# Designing a minibinder against a YdhG-like protein

A loop tyrosine, flanked by two arginines, marks this site on a YdhG-like domain-containing protein from unclassified Methanomassiliicoccales. The starting binder was a 65-residue, three-helix protein. All structures were modelled, and their effects on binding were computed, not measured.

Target: MDGKKVRMAKGPESVEEYLAALPVTVQEIVGELRAVIRSAAPDSKEIFRYRIPIFVHHGHLVGYAAYQDHYSLHLMSPELMRRFEDDLSAYGRTTATIHFSYDDPLPKDLIYRLVKARMAENEARE

Starting binder: SPEEREVERLLAEIERVIQQIAPEAVDRGMGAIVKAHNAIEAGERAIVARLLRRALRILRRVRDQ

Structure prediction before any mutation:
């Protein structure tokens, strides 16, 4: 045993670094998610914070994260999670986060509608 | 202002603690973080620091589990 300490690797510090560190198949799926979000919120900005990509439109809009066995959309609105309950019935979820399986098709129309609803919530808070 | 500096300090400390948590466990603290940011966006300055301190407590608990 050479006695070297295992150094904690720094995690990614930007959206670009975050994406580049993902497996290629995951990059493709997350890229589709990003594209749907951008189509719904074309003027939003994407930042990297709290170890995840977050879209900003009149405040925090949605975030996403990819994990070993699922990826997540952080909707950031328990009210919308309740309002969309019937549409979300097929997905694992928490109070404000939706879980997606890598084995299922991305529900692009549903995600588009969720992001539009989030934009309306943020804009009404002004 | 002293209040704005405290908010900045709390946000920085939240960022630091998040780096100590397994990535998938961060989801458990995201709701509290979002609530604090919603208060910032709403201009509810009197409660922002309290919400951030609560978020920080939740994240530290997640880290220590």
């Amino acid at each position: 045993m050479d006695g070297k300490k295992v150094r904690m690797a720094k995690g990614p510090e930007s959206v670009e670094e975050y994406l580049a560190a993902l497996p290629v198949t995951v990059q493709e799926i997350v890229g589709e998610l990003r594209a749907v979000i951008r189509s719904a919120a074309p003027d939003s900005k994407e930042i990297f914070r709290y170890r995840i990509p977050i879209f900003v439109h009149h405040g925090h809009l949605v975030g996403y994260a990819a994990y070993q066995d699922h990826y997540s959309l952080h909707l950031m609105s328990p009210e919308l999670m309740r309002r969309f309950e019937d549409d979300l019935s097929a997905y694992g979820r928490t109070t404000a986060t939706i879980h997606f399986s890598y084995d299922d098709p991305l529900p692009k129309d549903l995600i588009y509608r969720l992001v539009k609803a989030r934009m309306a919530e943020n804009e009404a808070r002004e | 202002s002293p209040e704005e500096r405290e908010v900045e300090r709390l946000l920085a400390e939240i960022e630091r603690v998040i780096q100590q948590i397994a990535p998938e466990a961060v989801d458990r603290g995201m709701g509290a973080i979002v609530k604090a940011h919603n208060a910032i966006e709403a201009g509810e300055r009197a409660i922002v620091a309290r919400l951030l301190r609560r978020a920080l407590r939740i994240l530290r608990r997640v880290r220590d589990q």

Each round changed the baseline, meaning the best design so far.

## Helix 1 and the adjoining loop

Round 1, p.Ile14Glu, was predicted to weaken binding. The binder's Ile14 had rested against target Tyr50, whereas glutamate only grazed it, and binder Glu15 lost its packing there too. A charged group was probably a poor cover for the aromatic ring.

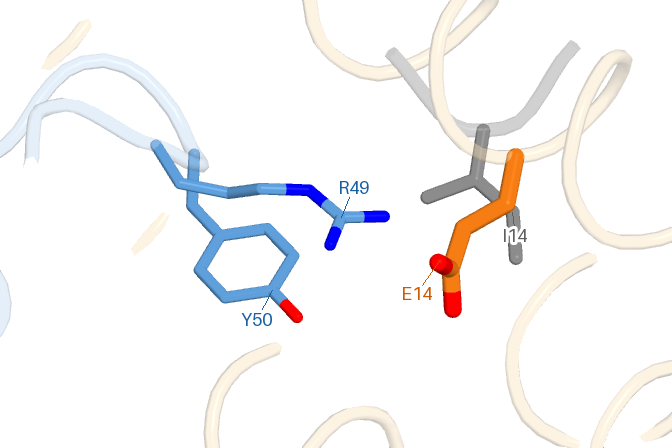
The p.Ile14Glu change near target Arg49 and Tyr50, with the old side chain gray, the new one orange and target residues blue. The close-ups each come from a single predicted structure, whose polar contacts are dashed; some don't hold up in repeat predictions, and the text doesn't count them.

In round 2, p.Ile21Leu gave a predicted gain and became the baseline. Both loop residues made a backbone hydrogen bond to target Arg51. Elsewhere, binder Val26 replaced Pro23 against Arg51, and binder Glu41 gained a hydrogen bond to the backbone of target His60. Leucine may have helped indirectly, by letting the loop settle differently.

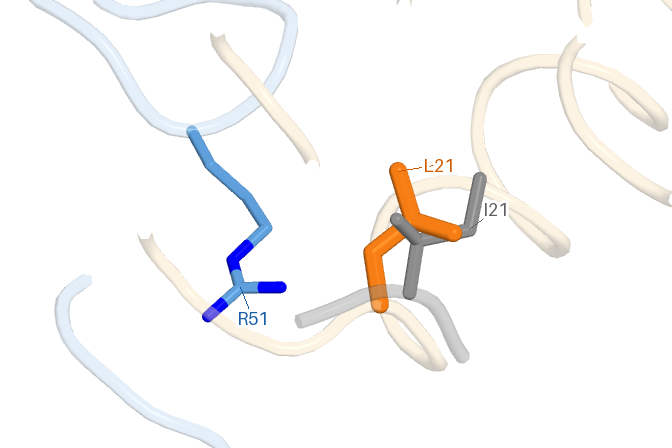
The p.Ile21Leu change beside target Arg51.

Round 3 tried p.Ile14Val, which left predicted binding essentially unchanged and was not kept. In this baseline Ile14 only brushed target Tyr50, as did valine, so a smaller nonpolar residue apparently cost little.

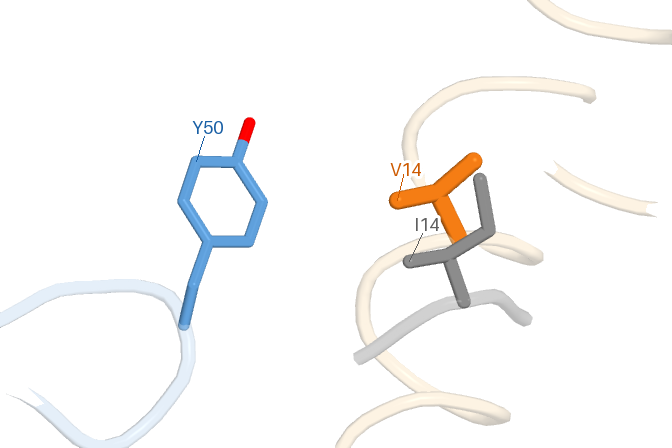
The p.Ile14Val change beside target Tyr50.

With p.Glu15Leu + p.Gln19Arg in round 4, predicted binding was far weaker. Binder Glu15 had formed a salt bridge with target Arg49 and lain against Tyr50, while Gln19 had touched target Arg51. The variant could not be placed reliably on the target. Removing an acid and adding a base near two arginines plausibly hurt, but neither change was tested alone.

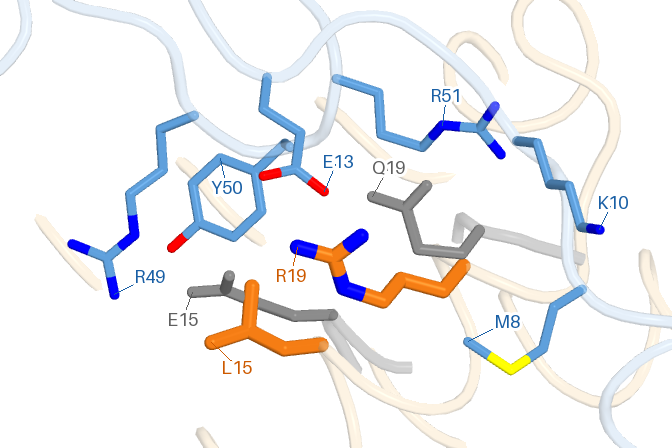
The p.Glu15Leu + p.Gln19Arg changes, with target residues including Arg49, Tyr50 and Arg51.

## Helix 3 and the binding face of helix 2

Round 5 brought p.Val62Ile, which ranked better and was carried forward. Neither residue at this helix 3 position kept a consistent contact with the target, and binder Asp27 lost a hydrogen bond to target His99. The contacts did not explain the gain.

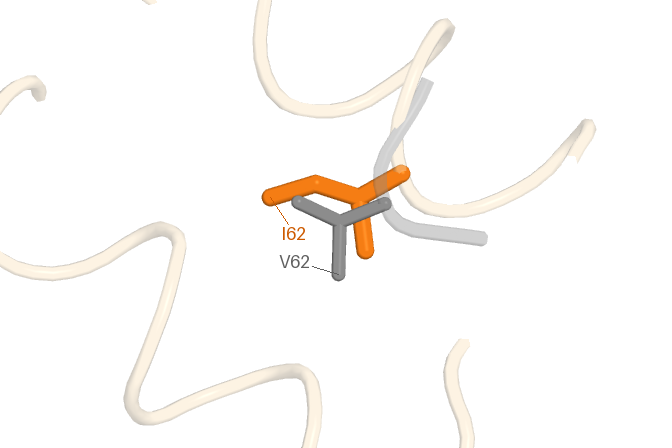
The p.Val62Ile change, with no target residue close enough to draw.

A large predicted loss followed p.His37Thr + p.Glu41Tyr in round 6. Binder His37 had hydrogen-bonded to target Tyr50 and leaned on both Tyr50 and His60; the shorter threonine hardly reached either. Tyr41 found target His58 and Glu126 but gave up Glu41's salt bridge to target Arg125 and its bond to the His60 backbone. The binder also moved on the target. Either change could have been responsible.

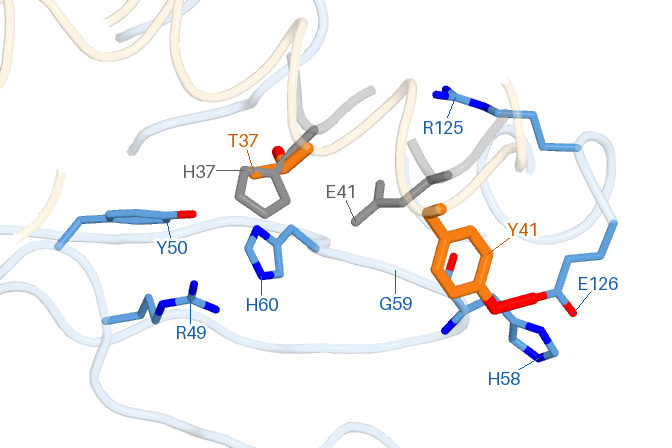
The p.His37Thr + p.Glu41Tyr changes, with target residues including Tyr50, His60, Arg125 and Glu126.

In round 7, p.Asn38Ile was computed to be favorable and joined the baseline. Asparagine had hydrogen-bonded to the backbone of target Met76, while isoleucine nestled against Met76 and Pro78. Covering these nonpolar residues was apparently worth more than the hydrogen bond.

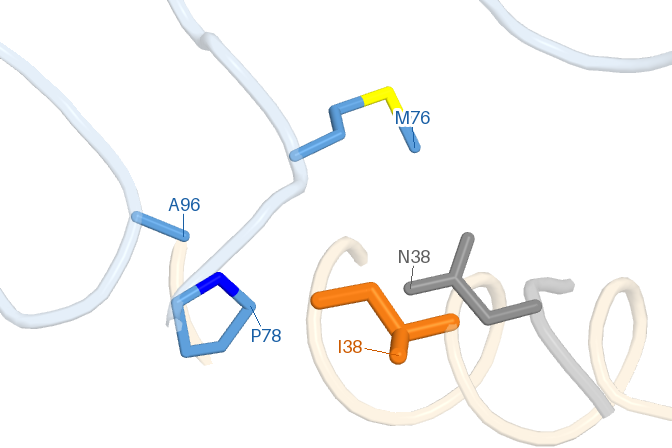
The p.Asn38Ile change near target Met76, Pro78 and Ala96.

Round 8, p.Val26Ile + p.Met30Phe, ranked worse. Ile26 met target Arg51 as valine had. Phe30 kept methionine's contacts with target Tyr50, Ile52 and His74 and added Met76, but binder Ile38 lost its hold on Met76. The ring may have crowded its neighbors, though this pair could not separate the two changes.

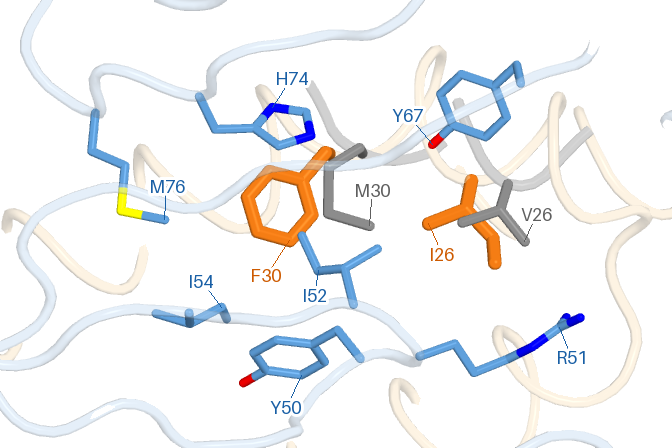
The p.Val26Ile + p.Met30Phe changes, with target residues including Arg51, Ile52, His74 and Met76.

## Around target Tyr50, Arg51 and Ile52

Round 9 combined p.Leu11Gln + p.His37Met, and predicted binding was stronger, so both were kept. Binder Leu11 had only skimmed target Arg49 and Tyr50, whereas glutamine hydrogen-bonded to Tyr50. Met37 gave up histidine's hydrogen bond to Tyr50 but stayed against Tyr50 and His60 and also reached target Ile54 and Met76. The pair thus swapped which helix supplied that polar partner, and placed a flexible nonpolar chain in a largely hydrophobic patch.

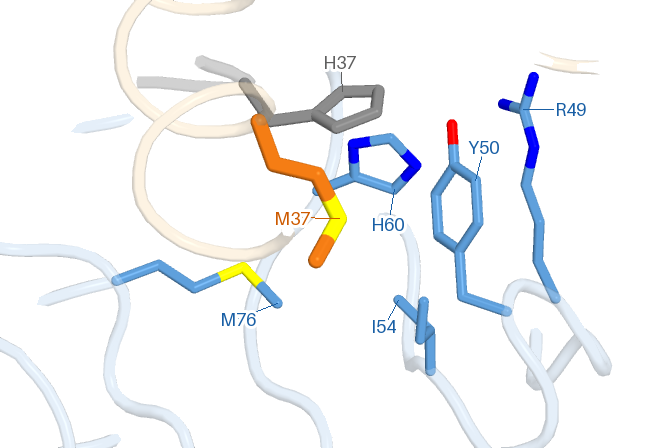
The p.His37Met change among target Arg49, Tyr50, Ile54, His60 and Met76.

In round 10, p.Gly29Asn + p.Met30Phe was computed to be strongly unfavorable. Binder position 29 made no lasting target contact either way. Phe30 added target Tyr50 to methionine's Ile52 and His74 contacts, but binder Ile14 slipped off Tyr50 and Ile18 lost its backbone hydrogen bond to target Arg51. Both rounds with Phe30 had now done worse, each with a different companion change.

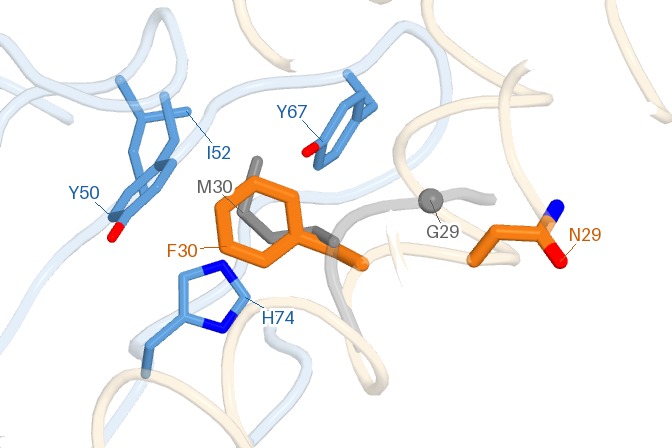
The p.Gly29Asn + p.Met30Phe changes near target Tyr50, Ile52, Tyr67 and His74.

Round 11 was the reversion p.Met37His, and it was predicted to weaken binding greatly. Histidine touched target Tyr50 and hydrogen-bonded to His60, but lost Ile54 and Met76, and binder Glu41 lost a hydrogen bond to His60. Because Gln11 stayed in place, this isolated the value of Met37 in this baseline and suggested a preference for a nonpolar side chain there.

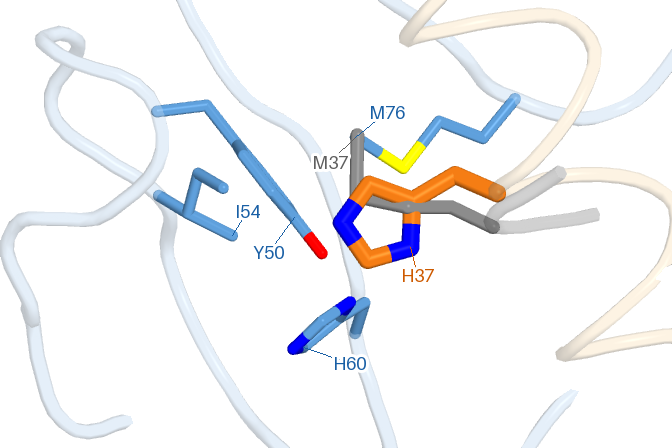
The p.Met37His change among target Tyr50, Ile54, His60 and Met76.

Predicted binding was weaker with p.Leu21Trp in round 12. The backbone hydrogen bond to target Arg51 survived, but binder Gln19 lost its hydrogen bonds to the backbone of target Gly11 and Pro12. The bulky indole may have disturbed the end of helix 1.

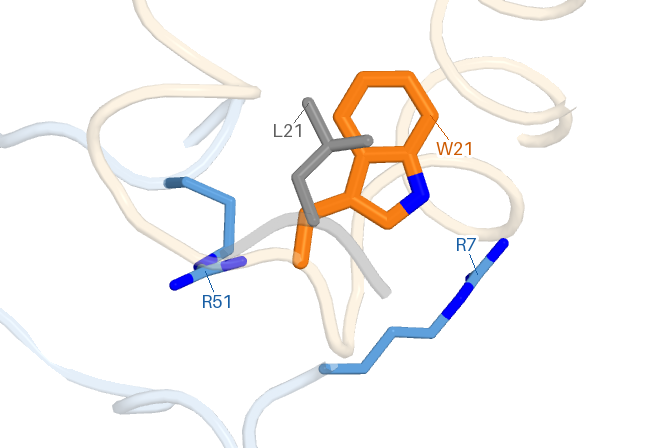
The p.Leu21Trp change near target Arg7 and Arg51.

Round 13 tested p.Met30Phe alone and gave a large predicted loss. The ring again added target Tyr50 to the Ile52 and His74 contacts, while binder Glu15 lost packing with target Arg49 and Gln19 loosened from target Gly11 and Pro12. Phenylalanine was therefore enough to do the damage, perhaps because a rigid ring fitted less well than a flexible methionine.

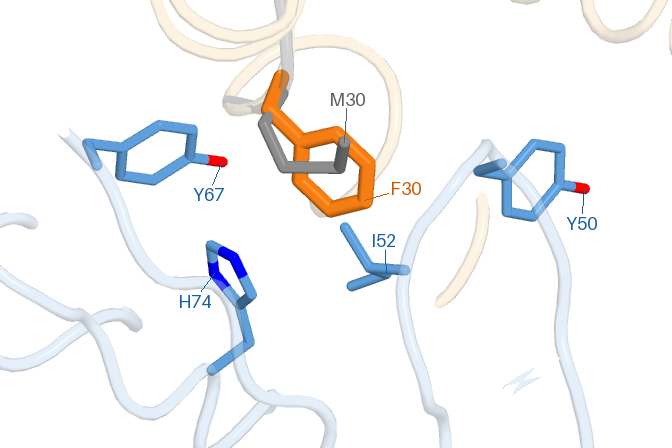
The p.Met30Phe change near target Tyr50, Ile52, Tyr67 and His74.

## Along helix 2

In round 14, p.Glu24Pro made no appreciable difference to the ranking, and the baseline stood. Neither residue engaged the target consistently. Proline is often tolerated near the start of a helix, which may be why it cost nothing.

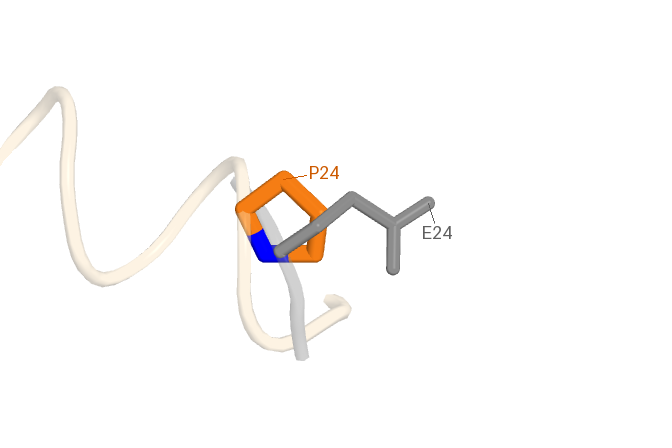
The p.Glu24Pro change, with no target residue near enough to show.

Round 15, p.Met37Leu, was computed to be roughly neutral and was not adopted. Leucine kept target Tyr50 but lacked methionine's contacts with Ile54, His60 and Met76. Since leucine matched methionine where histidine had not, nonpolar character probably mattered more than reach.

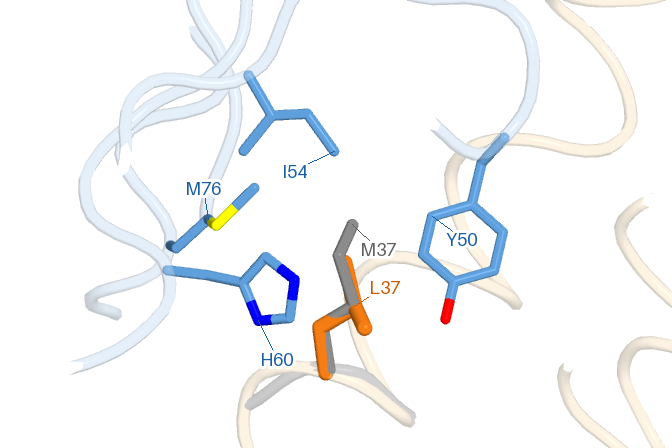
The p.Met37Leu change among target Tyr50, Ile54, His60 and Met76.

For p.Ile38Met in round 16, predicted binding held about level, and isoleucine stayed. Methionine covered target Met76 and Pro78 and extended to Ala96 without a clear benefit. Either hydrophobic chain seemed to suit the patch.

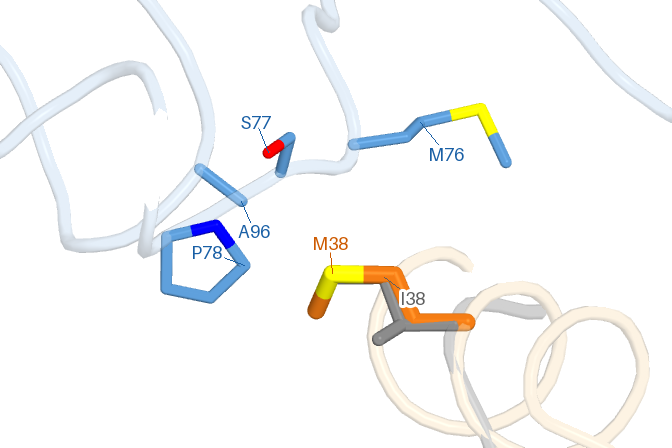
The p.Ile38Met change near target Met76, Ser77, Pro78 and Ala96.

## What this target wants from a binder

The best design was the round 9 baseline, carrying p.Leu11Gln + p.Ile21Leu + p.His37Met + p.Asn38Ile + p.Val62Ile. It ranked far better than the start, and its interface was modelled with confidence.

Final binder: SPEEREVERLQAEIERVIQQLAPEAVDRGMGAIVKAMIAIEAGERAIVARLLRRALRILRRIRDQ

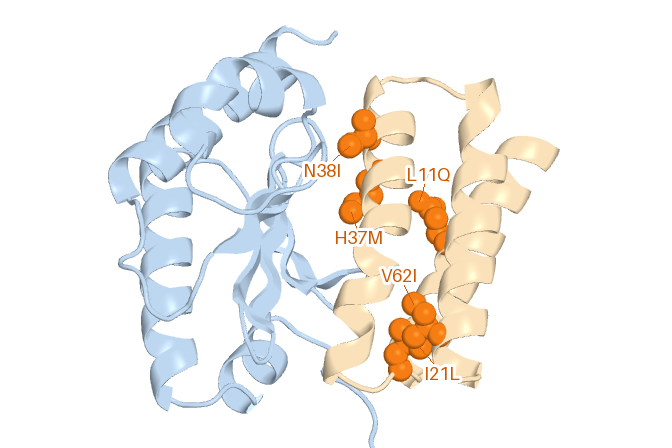
The final complex, with the target pale blue, the binder pale orange and side chains that differ from the start as orange spheres.

The predictions favored surrounding target Tyr50 with nonpolar residues at binder positions 14, 18, 33 and 37, although 18 and 33 were never varied. They preferred methionine or leucine at 37, isoleucine or methionine at 38 against target Met76 and Pro78, and methionine at 30 against target Ile52 and His74. Leucine at 21 and isoleucine at 62 were also favored, apparently for indirect reasons.

Polar contacts framed this core. Binder Glu15 and Glu41 paired with target Arg49 and Arg125, Gln11 bonded to Tyr50, Gln19 bonded to the target backbone at Gly11 and Pro12, and the backbone of Ile18, Gln19 and Leu21 held target Arg51. These looked worth preserving, though the side chains at 11, 15, 19 and 41 were only changed in pairs.

The predictions argued against glutamate at 14, tryptophan at 21, phenylalanine at 30, and a return to histidine at 37 or asparagine at 38. A larger side chain that touched more of the target did not reliably rank better.